# Variants of a nanobody against bacterial ribonuclease H

The target was bacterial ribonuclease H: MRTSEEQSAADAEQESPTRSVVIYTDGACSGNPGPGGWGAVLRYGEHDKELYGGEARTTNNRMELMAAIMALEALKRPLSVRLHTDSTYVRNGITSWIHGWKRSGWRTRDRKPVKNADLWQRLDAIAARHDIEWRWVRGHNGDAGNERADALACRGRDEARAG

The starting nanobody, numbered sequentially along its chain, was: EVQLVESGGGVVQPGGSLRLSCAASGFTISTYNMYWYRQAAGIERELIASITPGGSTAYADSVKGRFTISRDNSENTMYLQMNSLRAEDTGLYYCVKQSFSILGGVVRYSPPHWGQGTLVTVSS

Structure prediction before any mutation:
Amino acid sequence: MRTSEEQSAADAEQESPTRSVVIYTDGACSGNPGPGGWGAVLRYGEHDKELYGGEARTTNNRMELMAAIMALEALKRPLSVRLHTDSTYVRNGITSWIHGWKRSGWRTRDRKPVKNADLWQRLDAIAARHDIEWRWVRGHNGDAGNERADALACRGRDEARAG
Amino acid sequence: EVQLVESGGGVVQPGGSLRLSCAASGFTISTYNMYWYRQAAGIERELIASITPGGSTAYADSVKGRFTISRDNSENTMYLQMNSLRAEDTGLYYCVKQSFSILGGVVRYSPPHWGQGTLVTVSS
């Protein structure tokens, strides 16, 4: 009579007990450059964490990168992550440009640093600690996490503008 | 008041080792993201290593496998063990604390605190 352990082994192979952290990120900036903010929402089971920050003189692309960086750095241990961003800049970097940048030592052909290399290197380093599924281009605004991350980014931008 | 004091820099030959220390005061080091940055002359600051409150570490490709970040919570001190040093590792090394506060359940991040730096020179 060995039904439970054999069943449990088979069930374990079919079901993963590991839950992903769901992350929503957004950046906002008034001007280019100008006051900007970033926001992130992290969801793990029933736990939520909301993060934001801002800088008085920055760009939207830098704030999009900061949102992803700070969200991943907030994780206490290596985890499976589903990370949402609507940034084509982050998408292109992660899916295409980063491989060449690492090979070139983060410099362009004219030996100048890749634009935003400091943040790309930071993102690459922390991202390597996790198993990340990147989610590009949001479909519909019914996604409350995306809306909240936008609100946090705008809050960071507005606080940075106020001084 | 928050203070970060780096030490342990010096002159070393290629292939040598150094251990940098960052003594922290005014806060508990284990509750913040902490970083080592470096800056060579004429170059922008480079993030080289990070450690989270949970102990997760990350490294720049340029130092991975050669440098190790760690901390001793009882001494409120962070370390950078640097092995197999190369000429391109020469620079001023900074300890950095990511600052934040909690406002109504939301974590607000503010500009980080930087130490004064400790100089590392790798030359034959």

All structures and changes in binding were predicted computationally, and none was confirmed by measurement.

## T52→W, S56→D and T57→Q

In the binder's CDR2, T52 grazed target E73, L75 and K76, S56 hydrogen-bonded to the K76 backbone, and the T57 backbone bonded to target R129. The variant carrying T52→W, S56→D and T57→Q was predicted to engage the target far less strongly than the starting design, which remained the template for further edits. No reliable pose emerged. The larger side chains may have crowded this patch, although no single edit could be blamed.

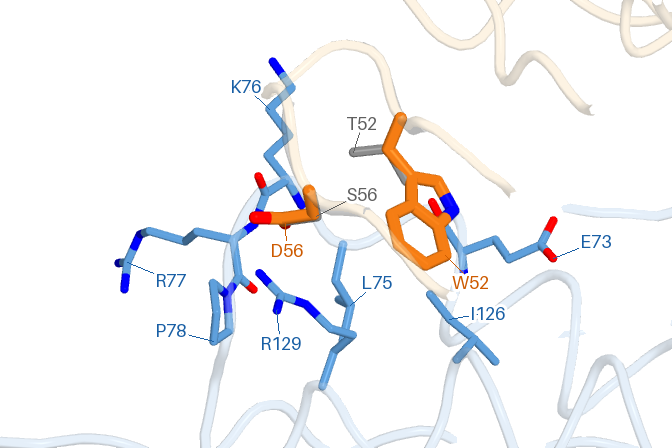
S56→D and T52→W overlaid on the template's pose, with old side chains gray, new ones orange, and target residues including E73, K76 and R129 blue. Throughout, dashed lines are the polar contacts of just the one model drawn; a bond that most other predictions lack is treated as absent in the text.

## G54→E, S56→R and R108→A

In CDR2, G54 brushed target K76 and S56 bonded to its backbone, while R108 in CDR3 lay against target Y52 and formed a salt bridge with E159. With G54→E, S56→R and R108→A, the complex was expected to form far less readily. Its geometry was uncertain. Alanine could not have kept the salt bridge, but the new CDR2 charges may also have contributed.

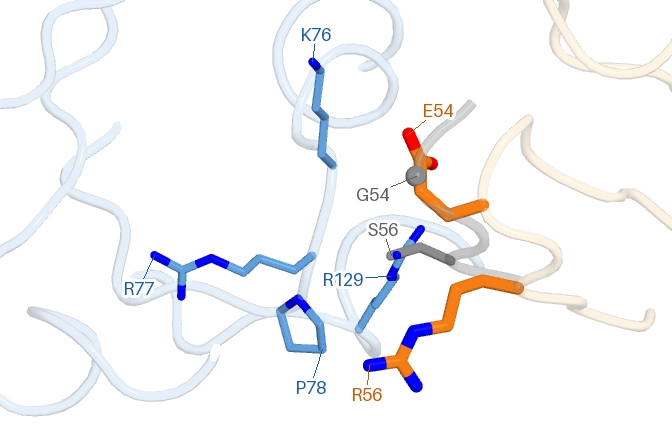
S56→R and G54→E with target K76, R77, P78 and R129.

## G105→D

G105 in CDR3 made no lasting contact with the target. For predicted binding, G105→D was severely detrimental, and the binder could not be placed reliably. No lost contact explained this; the loop may have needed glycine's backbone freedom.

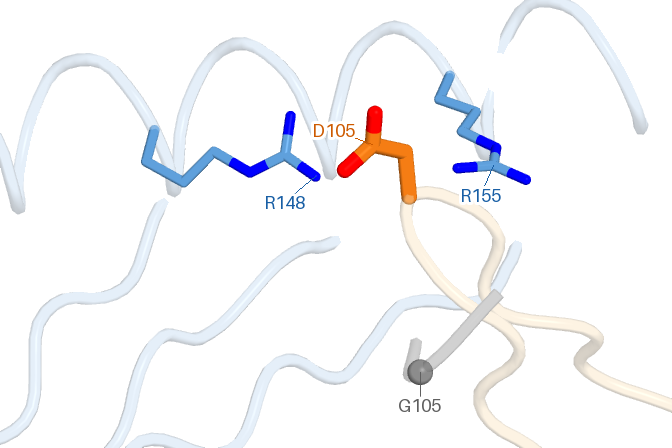
G105→D overlaid on the template's pose, with target R148 and R155.

## Y35→D, Y59→W and Q98→Y

Y35 in CDR1 rested on target E73 and hydrogen-bonded to it and to R122. Y59 in CDR2 skimmed target A125, and Q98 in CDR3 leaned on target M70. The variant combining Y35→D, Y59→W and Q98→Y was modelled to engage the target much less strongly than the template, with no dependable pose. Aspartate would probably have lost the tyrosine's bonds and repelled E73, but its effect was not separated from those of the added aromatic bulk.

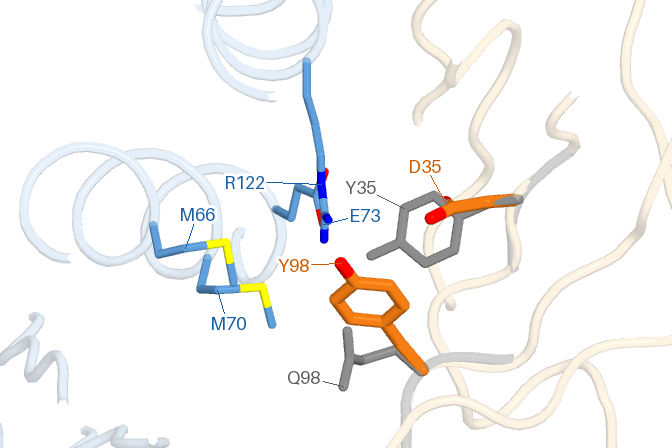
Q98→Y and Y35→D overlaid on the template's pose, with target M66, M70, E73 and R122.

## Y109→M

Y109 in CDR3 nestled against target W38, L51 and M70, and its backbone paired with that of target Y52. After Y109→M, the complex was predicted to form far less readily, and its arrangement was unresolved. Methionine is hydrophobic but flexible, which suggested that this site required more than a nonpolar side chain.

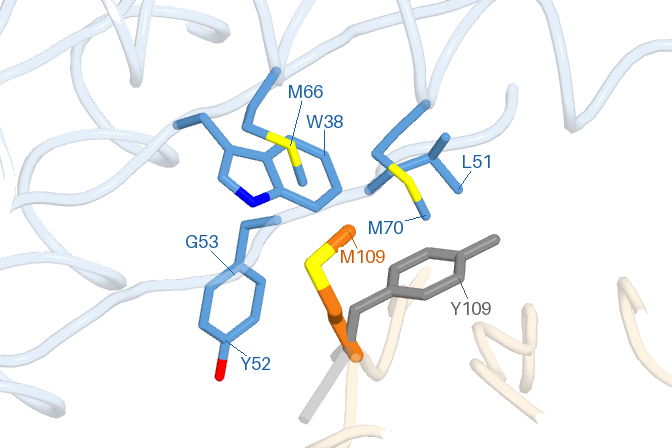
Y109→M overlaid on the template's pose, with target W38, L51, Y52 and M70.

## N33→V

N33 in CDR1 made only glancing contact with target E73. On this template, N33→V was computed to be strongly detrimental to binding. No trustworthy pose resulted, and so slight an original contact did not explain the loss.

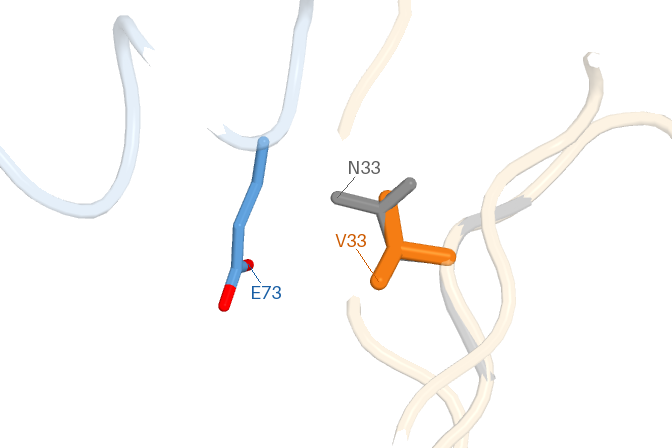
N33→V overlaid on the template's pose, with target E73.

## R108→N

R108→N replaced only the CDR3 arginine that met target Y52 and E159. This variant was predicted to engage the target far less strongly than the template, and its contacts were undetermined. Like alanine, asparagine is short and uncharged, so arginine's reach and positive charge probably mattered.

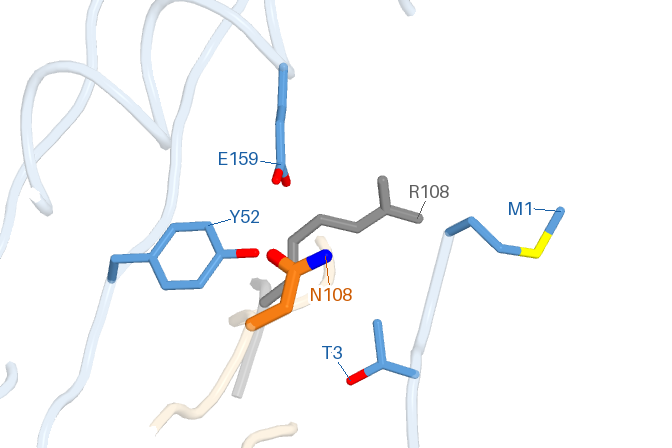
R108→N with target M1, T3, Y52 and E159.

## V107→Y

V107 in CDR3 ran alongside a target strand, making backbone hydrogen bonds with E50 and Y52 and resting on L51. With V107→Y, the complex was expected to form much less readily. The binder found no settled position, perhaps because a rigid ring fitted poorly beside the paired strands.

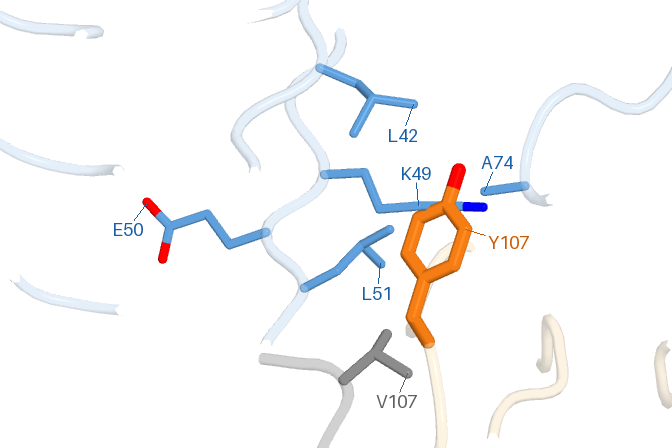
V107→Y overlaid on the template's pose, with target K49, E50, L51 and A74.

## V107→K

V107→K put a flexible, positive side chain in place of the same valine, beside target E50, L51 and Y52. For predicted binding, the edit was highly detrimental and left the pose uncertain. Lysine may have supported the strand pairing less well, although the contacts could not establish this.

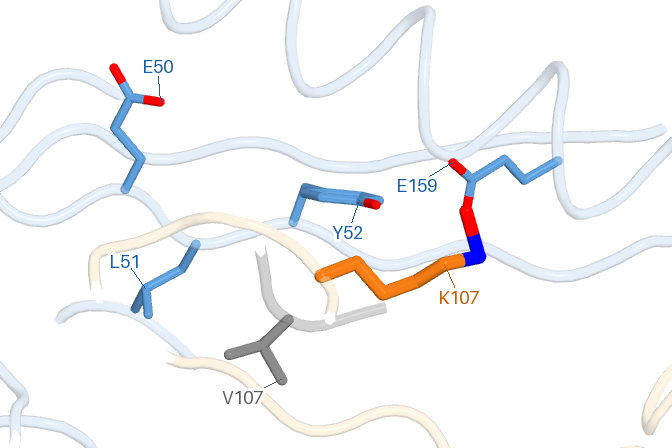
V107→K with target E50, L51, Y52 and E159.

## L103→D

L103 in CDR3 lightly touched target Y52 and R155. The L103→D variant was modelled to engage the target about as strongly as the template and was not carried forward. Aspartate kept only a marginal contact with R155, without a salt bridge, suggesting that this position contributed little.

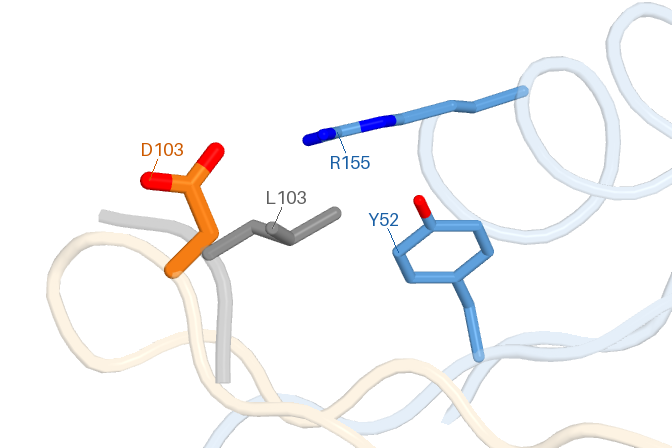
L103→D with target Y52 and R155.

## P53→R

P53 in CDR2 had no persistent target contact. After P53→R, the complex was predicted to form more readily, and this variant became the template. R53 lay against target K76. Since both are positive, the gain probably came from contact along their long side chains, or from releasing proline's constraint on the loop.

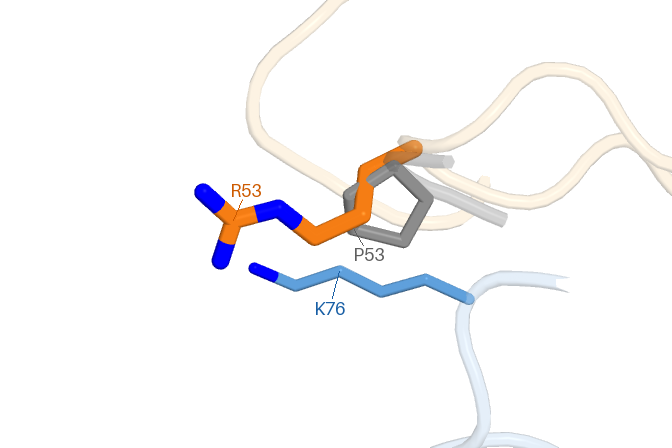
P53→R with target K76.

## Y109→F

Y109→F removed just the hydroxyl from the CDR3 ring that met target W38, L51 and M70. For computed binding, it was severely detrimental, and the template was retained. No reliable pose was obtained. An aromatic ring alone appeared insufficient, although the tyrosine's contacts revealed no hydrogen-bond partner for its hydroxyl.

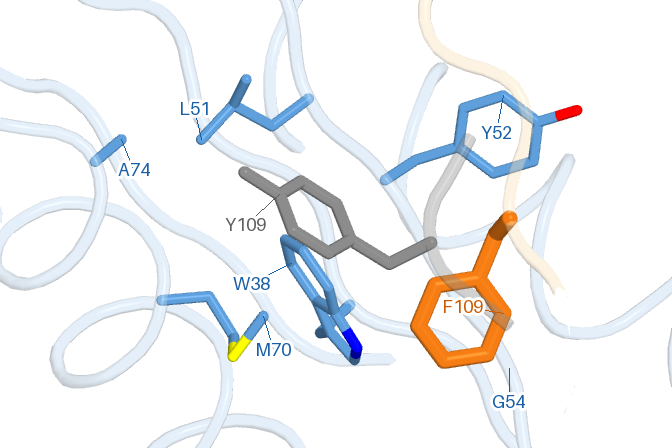
Y109→F overlaid on the template's pose, with target W38, L51, Y52 and M70.

## V107→R

V107→R replaced the CDR3 valine that paired with target E50 and Y52 and rested on L51. The variant was predicted to engage the target more strongly than the template, and succeeded it. Arginine preserved those contacts, while binder Y109 gained packing against target Y52. Charge alone was an unlikely explanation, given lysine's result; arginine's flat guanidinium group or the presence of binder R53 may have made the difference.

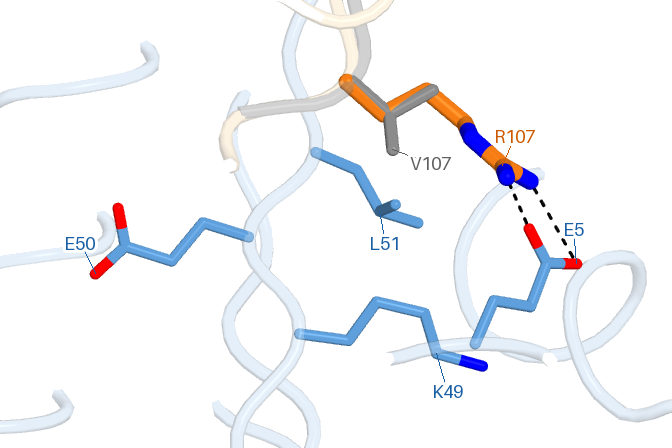
V107→R with target E5, K49, E50 and L51.

## N33→V, F100→R and R107→V

In this template, N33 in CDR1 hydrogen-bonded to the backbone of target E73. In CDR3, F100 had no stable target contact, and R107 lay along target E50, L51 and Y52. With N33→V, F100→R and R107→V, the complex was expected to form more readily, and all three edits entered the template.

V33 rested on target E73, R100 found no steady partner, and V107 kept the strand pairing. Binder A58 gained contact with target R129, while Y109 lost its added packing on Y52. No edit could be credited alone. Because N33→V had fared badly by itself, its effect probably depended on context, perhaps on binder R53 or R100.

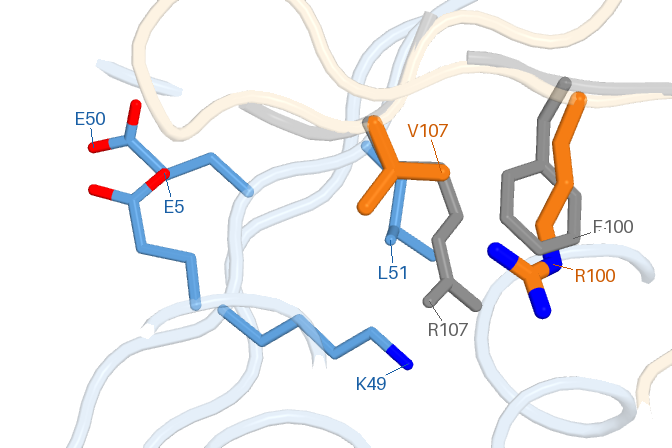
R107→V and F100→R with target E5, K49, E50 and L51.

## Y35→R, T52→Y and Y109→I

Y35 in CDR1 lay against target E73 and R122 and hydrogen-bonded to both, T52 in CDR2 bonded to the target K76 backbone, and Y109 in CDR3 met target W38, L51, Y52 and M70. For predicted binding, Y35→R, T52→Y and Y109→I were together strongly detrimental, and the template stood. The pose was unresolved. Losing either tyrosine or enlarging residue 52 could each have contributed.

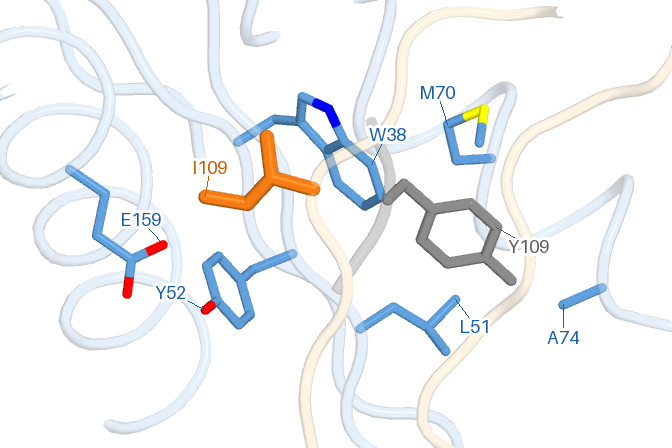
Y109→I overlaid on the template's pose, with target W38, L51, Y52 and M70.

## The design carrying N33→V, P53→R and F100→R

The best design overall, predicted to bind far better than the start and modelled with a confident interface, was: EVQLVESGGGVVQPGGSLRLSCAASGFTISTYVMYWYRQAAGIERELIASITRGGSTAYADSVKGRFTISRDNSENTMYLQMNSLRAEDTGLYYCVKQSRSILGGVVRYSPPHWGQGTLVTVSS

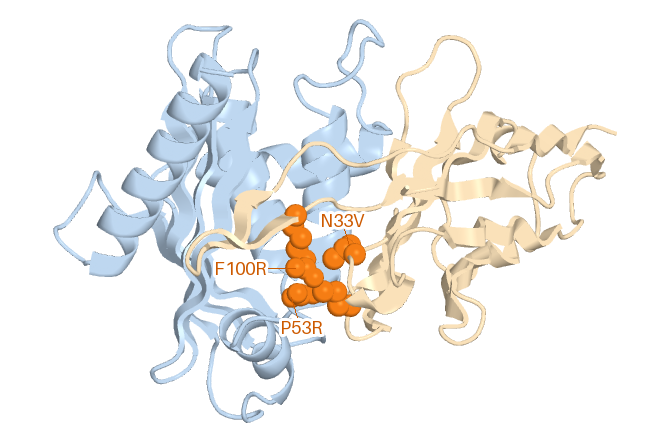
The final complex, with the target pale blue, the binder pale orange and side chains differing from the start as orange spheres.

The predictions favored a CDR3 whose residues 106 to 109 ran along the target strand from E50 to Y52. They favored tyrosine at 109, against target W38, L51 and M70, and arginine at 108, reaching target E159. Position 107 accommodated valine or arginine, whereas tyrosine and lysine fared poorly on the starting design.

Elsewhere, the favored interface held binder Y35 between target E73 and R122, a small hydrogen-bonding T52 at the target K76 backbone, and a long R53 against K76 and bonded to the target A74 backbone. Binder A58 lay on target A125, I126 and R129, and framework D61 formed a salt bridge with target K102. Valine at 33 was favored only in combination. The predictions argued against replacing Y109 even with phenylalanine, shortening R108 or putting aspartate at G105 and, less certainly because those edits came in groups, against charge at 35 or bulky rings at 52.